# Interface replacements in a minibinder against the Cyn operon transcriptional activator

The target was the Cyn operon transcriptional activator: MTTRDMAYIVSIAEEQSITRAAAKMYMAQPALSQCVQKVEKELGVTIFHRQPNGVKLTAEGECFLEFAKKTLTEQKTMEKKLLDLQNSDRGVVQLGFTGMQAMYVLPYFLPQFKEKYPSIDIVMTEATSEDIEEKLIKGEVEVGIVHPPLLREELEYFEINHDEMVIVPRSNSRYHKMIYYRDDDPMPYLDVEFLRNEPLIVTQSWQRSRMVCEQIFDKMGFYPPIKQVSRNLSTLDALAQVDYGTVLLPSKQLSDALRRRGVYKIDPAYSVPYTFNVAVLKNAYLSSPAEKLVEFLKEIRGTF

The starting minibinder: SMTEEMILFLEDIMPDLVFMLYKTEDAGPKDPKNKKIIKTLKEMMMVLAYEIQDLQKAFDKEEAEEAKKNGN

The two are predicted to dock like this:
Amino acid sequence: MTTRDMAYIVSIAEEQSITRAAAKMYMAQPALSQCVQKVEKELGVTIFHRQPNGVKLTAEGECFLEFAKKTLTEQKTMEKKLLDLQNSDRGVVQLGFTGMQAMYVLPYFLPQFKEKYPSIDIVMTEATSEDIEEKLIKGEVEVGIVHPPLLREELEYFEINHDEMVIVPRSNSRYHKMIYYRDDDPMPYLDVEFLRNEPLIVTQSWQRSRMVCEQIFDKMGFYPPIKQVSRNLSTLDALAQVDYGTVLLPSKQLSDALRRRGVYKIDPAYSVPYTFNVAVLKNAYLSSPAEKLVEFLKEIRGTF
Amino acid sequence: SMTEEMILFLEDIMPDLVFMLYKTEDAGPKDPKNKKIIKTLKEMMMVLAYEIQDLQKAFDKEEAEEAKKNGN
Repeated sequence: MTTRDMAYIVSIAEEQSITRAAAKMYMAQPALSQCVQKVEKELGVTIFHRQPNGVKLTAEGECFLEFAKKTLTEQKTMEKKLLDLQNSDRGVVQLGFTGMQAMYVLPYFLPQFKEKYPSIDIVMTEATSEDIEEKLIKGEVEVGIVHPPLLREELEYFEINHDEMVIVPRSNSRYHKMIYYRDDDPMPYLDVEFLRNEPLIVTQSWQRSRMVCEQIFDKMGFYPPIKQVSRNLSTLDALAQVDYGTVLLPSKQLSDALRRRGVYKIDPAYSVPYTFNVAVLKNAYLSSPAEKLVEFLKEIRGTF
Repeated sequence: SMTEEMILFLEDIMPDLVFMLYKTEDAGPKDPKNKKIIKTLKEMMMVLAYEIQDLQKAFDKEEAEEAKKNGN
């Protein structure tokens, strides 16, 4: 039994199908099935129950899968350590980030990082914060930049910048009478009562930006009506530019067009942070390139 | 009223100051030249915010007095 056999069985368990796993790995299905049978005979157990529409893990299969995943993780850790011993100032780091970060944050720090570490290459993976967290746990990326809520116990998080949702009202709505100022804050605020009957453009209910908005609404005690749902914050920004609807957007991830039109803060009583957080797998060996990226991100904390 | 017109005028200026604050911060908030500009913009915004607040108080008083006259 080899680590290659373990990887095959993990893939079959993820796909719940020998045929799909074989296709994903560019293998003939009979060859993969024979590998499973070989491991089962060697261990004297049945790992998968065959079913009409795929496979299901046995109790013994669950036990083996746990061992296989742990062994494959330790193998990756050893490989990282060997590369670090050979190449302390060069290498590759897999970075997960969101689409809005790609537009407004990465252009700020990537050139500076590359200037400091010209021999380190960043492999860029754009995904949602939730998908980035899954990729970190699976070992597909080493470093992620994500937004709250920060609920994965498998991960370590540290904040590298503060952000908050701001209101960008439709220019033809009657919001001017609801603008106010707080003592010693020159920034304008909009009374949250403006939102009570204001149709919003929002992201999907499973996205972190929407979850933060829902927490704000919980604190307000009411939920604004929804005019439109979209997958991307960039789409919300674009639709707001043409006055399609009012939006809540992160203040550090706004177009210049919206910034010029007017943005309004939400009272601290209702505001919920939309922080930028570096995430790494807890209790895992961090490769030397990944460690340098993490330390660089800590050094630029609060500068963007 | 003149008070209301002045409030709206001053509130129309605030977004331009906020925009310039964002742009200066994007250019590097720790740069000494940018730090000076940021400080100046915030001082201007603070003065404007206080004036808007004072005008709003005056406007609210004017509306309350007008309501009493029309209650007869």

Nothing was measured at the bench, so all structures and binding outcomes here are computed predictions.

## Glu4→Asp, Met14→Leu and Val18→Phe

The first mutant combined Glu4→Asp, Met14→Leu and Val18→Phe, and predicted binding was greatly reduced. In the starting binder's first helix, Glu4 grazed target Lys177, Met14 lay against target Tyr181 and Pro188, and Val18 met target Met187. The mutant could not be placed reliably, so crowding by the larger phenylalanine was only a guess. The start remained the running best.

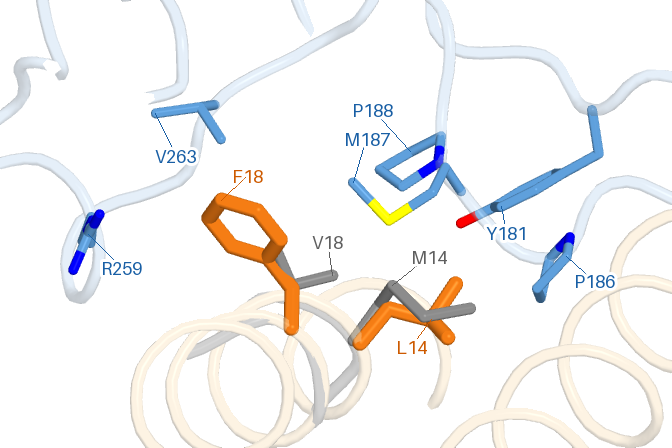
Val18→Phe and Met14→Leu overlaid on the earlier pose near target Tyr181, Met187 and Pro188, with old side chains gray, new ones orange and target residues blue. Each close-up shows one of several predicted models, with close polar atoms joined by dashes; some don't hold up in repeat predictions, and the text doesn't count them.

## Glu11→Gln and Met44→Ile

Glu11→Gln with Met44→Ile gave a far better predicted binder, which became the running best. On helix 1, Glu11 had only brushed target His176 and Ile179, whereas Gln11 hydrogen-bonded to the histidine's backbone and rested on the isoleucine. The binder's Gln56 also bonded to the backbone of target Ile179, and its Lys30 reached target Thr303. Position 44 on helix 2 made no lasting contact either way. Glutamine, a hydrogen-bond donor unlike glutamate, seemed the likelier contributor, but was not tested alone.

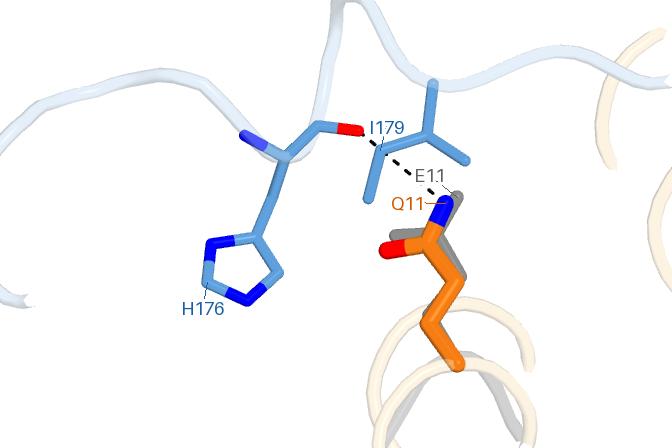
Glu11→Gln beside target His176 and Ile179.

## Pro29→Ala, Val47→Lys and Tyr50→Lys

With Pro29→Ala, Val47→Lys and Tyr50→Lys, predicted binding was essentially unchanged, and none was kept. Loop position 29 let go of target Thr303, position 50 lost its faint touch on target Asp184, and position 47 stayed out of contact. Binder Lys23 also stopped packing against target Asp256. These contacts appeared dispensable.

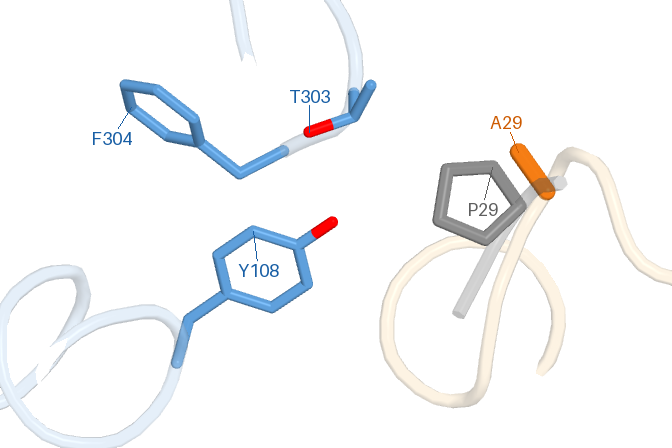
Pro29→Ala with target Tyr108, Thr303 and Phe304.

## Gln11→Asn, Phe19→Asp and Met46→Phe

Together, Gln11→Asn, Phe19→Asp and Met46→Phe were predicted to impair binding. The shorter Asn11 traded the backbone hydrogen bond at target His176 for a bond to target Tyr181, while Phe46 kept methionine's partners. Asp19 put a negative charge beside target Asp256, whose salt bridge to binder Lys23 disappeared. Repulsion plausibly contributed.

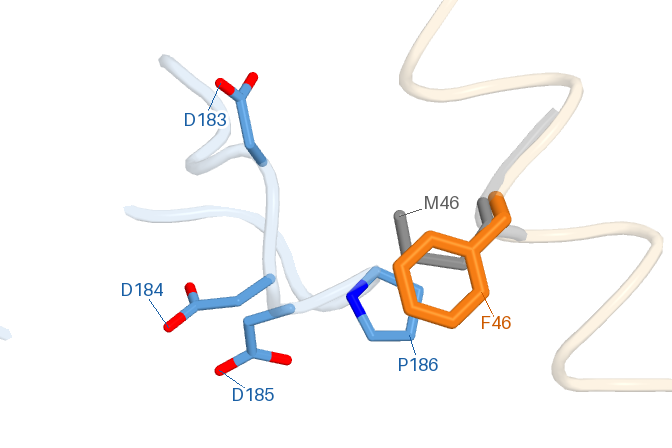
Met46→Phe against target Asp184, Asp185 and Pro186.

## Ala49→Tyr and Tyr50→Asn

The helix 2 pair Ala49→Tyr and Tyr50→Asn made a much poorer predicted binder. Tyr49 kept alanine's contact with target Tyr181 and added target Pro186 and a backbone hydrogen bond to target Arg182; Asn50 lost touch with the target. However, binder Gln11 and Gln53 lost their bonds to the target backbone, suggesting that the large ring pushed the surfaces out of register.

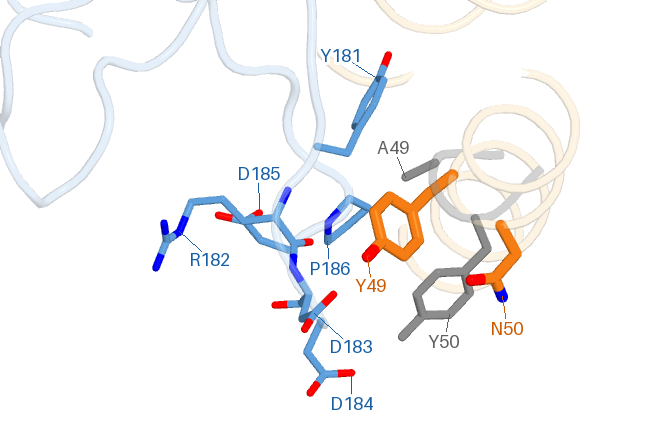
Ala49→Tyr and Tyr50→Asn along target residues Tyr181 to Pro186.

## Met14→Trp, Pro29→Ser and Lys42→Trp

Met14→Trp, Pro29→Ser and Lys42→Trp sharply reduced predicted binding. Both tryptophans kept their predecessors' partners: target Tyr181 and Pro188 for position 14, and target Pro186 for position 42. The binder's loop released target Thr303, and its Gln53 lost a hydrogen bond to the backbone of target Tyr181. The extra bulk may have fitted badly, though the contacts hardly explained so large a drop.

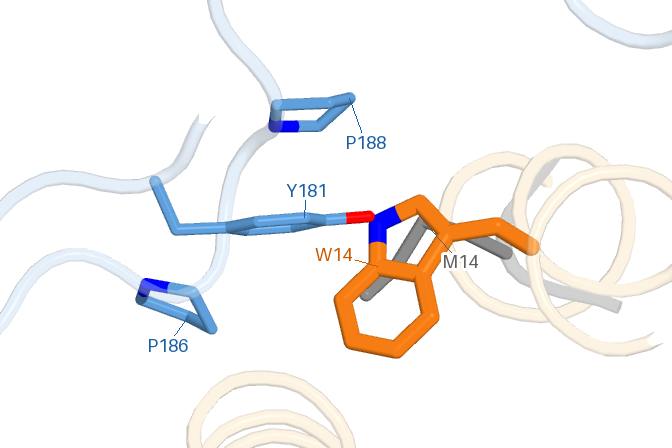
Met14→Trp among target Tyr181, Pro186 and Pro188.

## Gln11→Tyr, Pro29→Ala and Met45→Ala

The mutant carrying Gln11→Tyr, Pro29→Ala and Met45→Ala was a far poorer predicted binder. Tyr11 preserved the backbone bond to target His176, Ala45 still met target Pro186, and Ala29 only skimmed target Thr303. Farther off, binder Met14 left target Pro188 and binder Asp26 lost its salt bridge to target Arg259, hinting at a shift in how the helices sat.

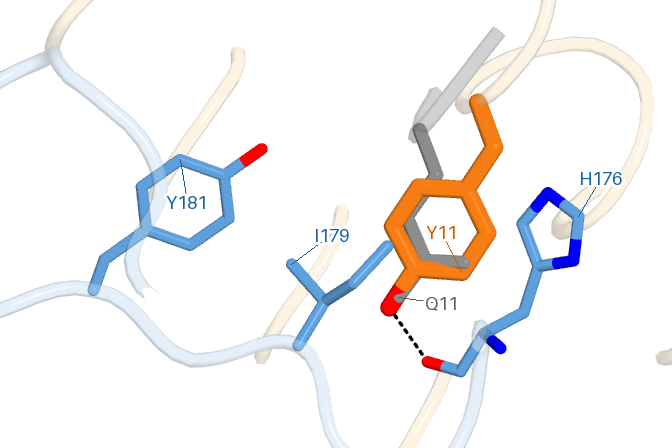
Gln11→Tyr near target His176, Ile179 and Tyr181.

## Phe19→Trp, Lys30→Asp and Met46→Arg

Phe19→Trp, Lys30→Asp and Met46→Arg were predicted to impair binding severely. Trp19 covered the same residues as phenylalanine, and Asp30 held target Thr303 more loosely than lysine had. Met46 had lain along target Asp184, Asp185 and Pro186, but Arg46 merely grazed the proline. Despite its acidity, that target loop apparently offered arginine no salt bridge to repay the lost packing.

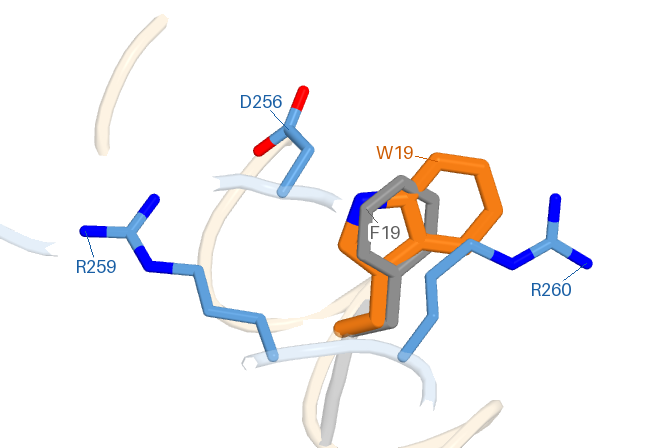
Phe19→Trp against target Asp256, Arg259 and Arg260.

## Leu8→Met and Phe19→Met

With Leu8→Met and Phe19→Met, predicted binding was reduced. Met8 rested on target His176 as leucine had. Met19 kept target Arg259 and Arg260 but no longer reached target Asp256, so a flexible chain may have covered this target helix less well than a flat ring.

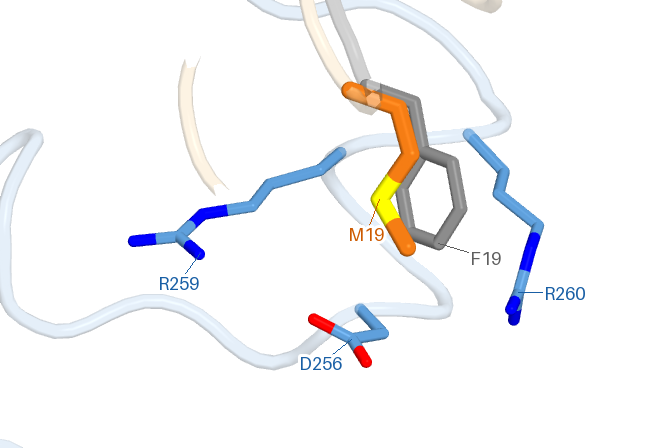
Phe19→Met beside target Asp256, Arg259 and Arg260.

## Phe19→Val and Lys42→Glu

Pairing Phe19→Val with Lys42→Glu greatly reduced predicted binding. Val19 retained the two target arginines, but both it and binder Lys23 lost target Asp256. Glu42 kept little of lysine's contact with target Pro186, and binder Tyr22 came away from target Val263. Valine, short and a weak helix former, was probably a poor substitute for the ring, although Glu42 may have shared the blame.

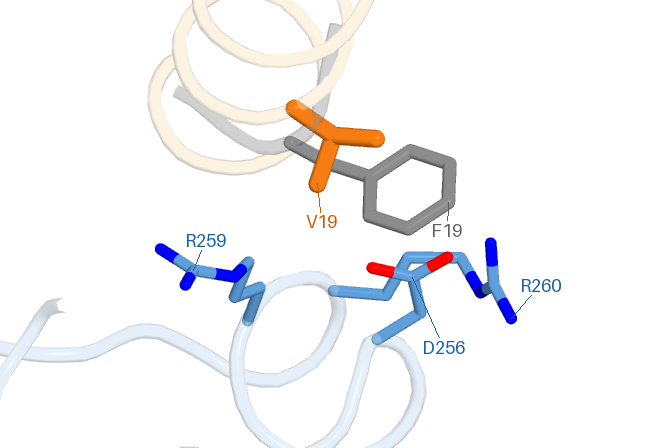
Phe19→Val facing target Asp256, Arg259 and Arg260.

## Val18→Ala and Met45→Arg

Val18→Ala and Met45→Arg produced a much poorer predicted binder. Arg45 stayed on target Pro186, but Ala18 lost valine's contact with target Met187. One turn to either side, binder Met14 and Tyr22 left target Pro188 and Val263, respectively. Trimming the valine may have loosened this hydrophobic stripe of helix 1.

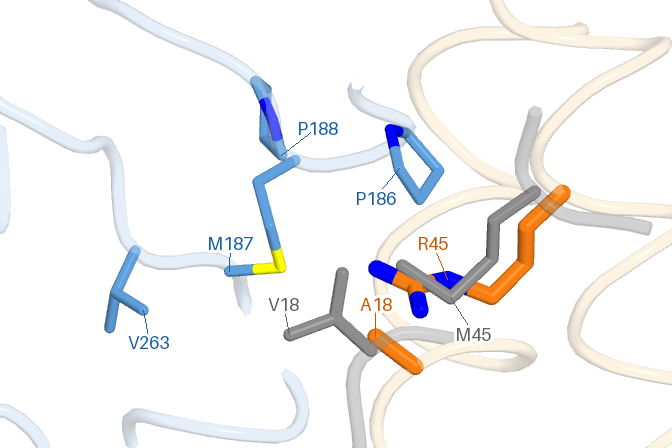
Met45→Arg and Val18→Ala with target Pro186, Met187, Pro188 and Val263.

## Val47→Pro, Tyr50→Lys and Asp60→Ala

Val47→Pro, Tyr50→Lys and Asp60→Ala were predicted to improve binding, and all three entered the running best. None of the new helix 2 residues held the target, and of the old ones only Tyr50 had brushed it. Binder Val18 gained target Pro188, while binder Lys30 lost target Thr303. The contacts gave no clear explanation. Proline often bends a helix and might have adjusted the fit indirectly.

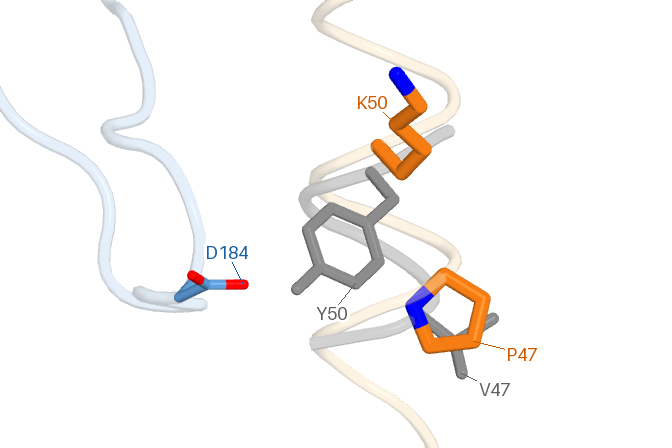
Tyr50→Lys and Val47→Pro with target Asp184.

## Pro15→Trp and Ala49→Trp

After Pro15→Trp and Ala49→Trp, predicted binding was greatly reduced. Trp15 extended proline's contact with target Gly262 to target Pro188 and Tyr264, and Trp49 added a backbone hydrogen bond to target Pro186. Meanwhile, binder Leu8 and Gln11 lost their grip on target His176 and Ile179. As with Tyr49, local gains from large rings seemed to come at the expense of established contacts.

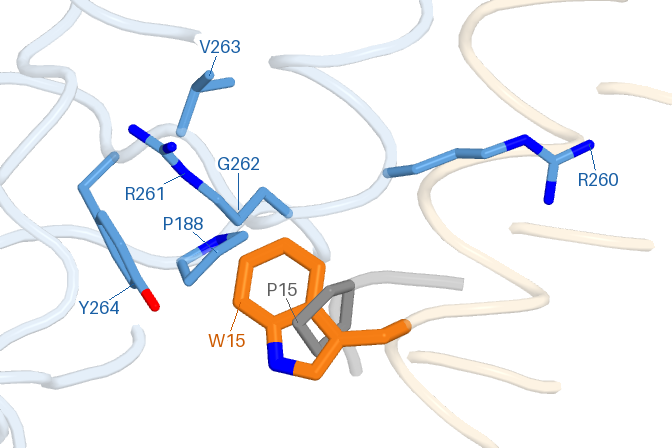
Pro15→Trp near target Pro188, Gly262 and Tyr264.

## Pro15→Lys and Ile52→Glu

The mutant with Pro15→Lys and Ile52→Glu was a better predicted binder and became the running best. Lys15 kept target Gly262 and also lay along target Arg261, hydrogen-bonding to its backbone. Glu52 preserved isoleucine's packing on target Tyr181 and added a hydrogen bond to it. Binder Glu4 and Gln11 gained contacts with target His176, although binder Met14 and Met46 each lost a partner. Both new side chains offered a stem for packing and a polar tip, and either could have helped.

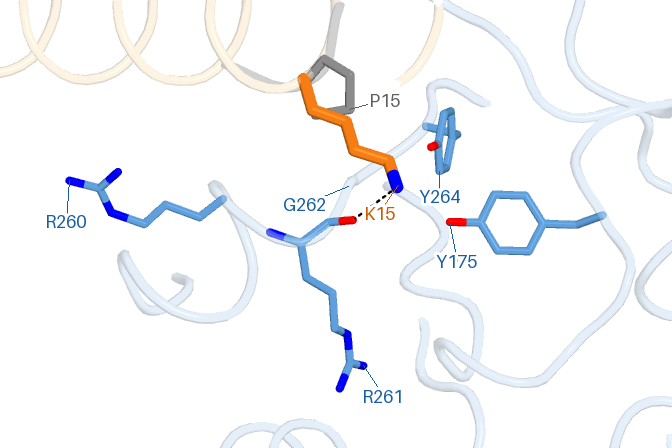
Pro15→Lys near target Tyr175, Arg261 and Gly262.

## Ala49→Leu and Gln56→Phe

Ala49→Leu with Gln56→Phe was predicted to impair binding heavily. Phe56 still lay against target Lys177 but could not make glutamine's hydrogen bond to the backbone of target His176. Leu49 added target Pro186, while binder Gln53 came off target Tyr181. The missing bond and crowding at position 49 were both plausible causes.

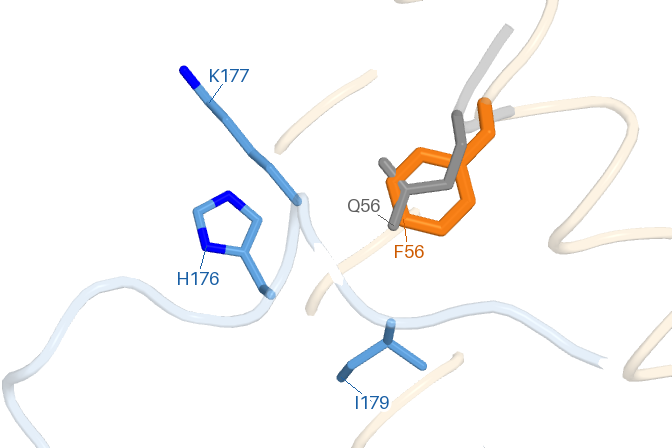
Gln56→Phe beside target His176, Lys177 and Ile179.

## Glu4→Tyr and Lys23→Arg

Glu4→Tyr and Lys23→Arg gave a far poorer predicted binder. Glu4 had hydrogen-bonded to target His176 and Lys23 had formed a salt bridge with target Asp256, yet neither replacement made a stable contact. Binder Lys15 also lost target Arg261 and Gly262, suggesting that helix 1 had shifted. In this pairing, conserving the positive charge did not conserve the bridge.

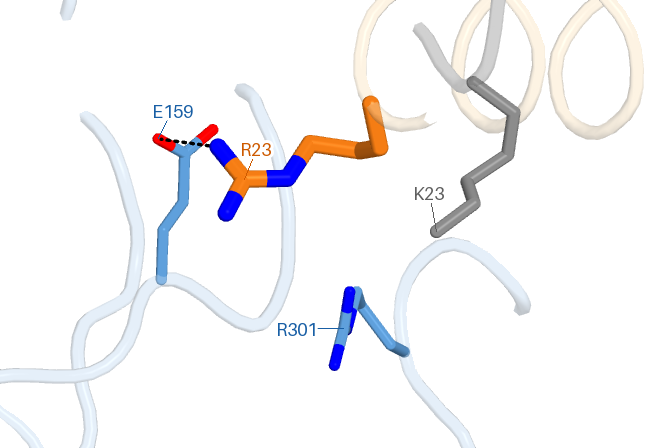
Lys23→Arg with target Glu159 and Arg301, the old binder overlaid on the new pose.

## The final design and what the target favored

The best design overall carried Glu11→Gln, Pro15→Lys, Met44→Ile, Val47→Pro, Tyr50→Lys, Ile52→Glu and Asp60→Ala. It was a far better predicted binder than the start, with a confidently modelled interface.

Its sequence: SMTEEMILFLQDIMKDLVFMLYKTEDAGPKDPKNKKIIKTLKEIMMPLAKEEQDLQKAFAKEEAEEAKKNGN

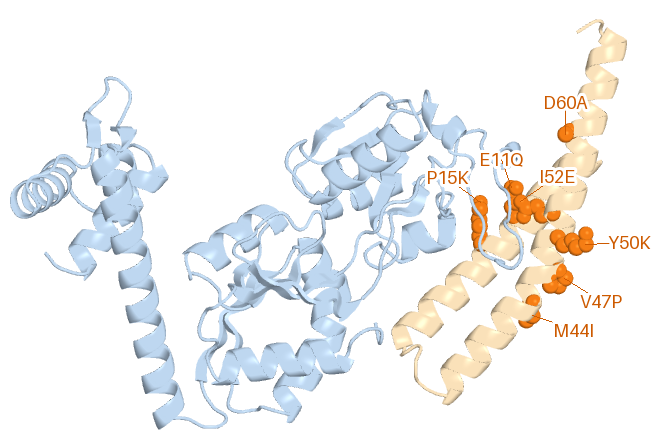
The final complex, with the target pale blue, the binder pale orange and side chains that differ from the start as orange spheres.

Because replacements always came in groups, preferences at single positions remained inferences. The predictions favored hydrogen-bonding side chains along the target's accessible polar groups, especially its backbone: binder Glu4, Gln11 and Gln56 at target His176, binder Lys15 at target Arg261, and binder Glu52 at target Tyr181.

Against the target loop from Tyr181 to Pro188, they favored modest nonpolar side chains, namely the binder's Met14, Val18, Met45 and Met46, with a small alanine at 49. On the target helix bearing Asp256, Arg259 and Arg260, they favored binder Phe19 and Tyr22 for packing, with salt bridges from binder Lys23 and Asp26.

The predictions disfavored mutants that enlarged binder position 49, resized position 18, put an acid or other substitute at 19, placed arginine at 45 or 46, or gave up the backbone bonds from 11 and 56. Every mutant that introduced tryptophan was a much poorer predicted binder, even when the ring touched more of the target.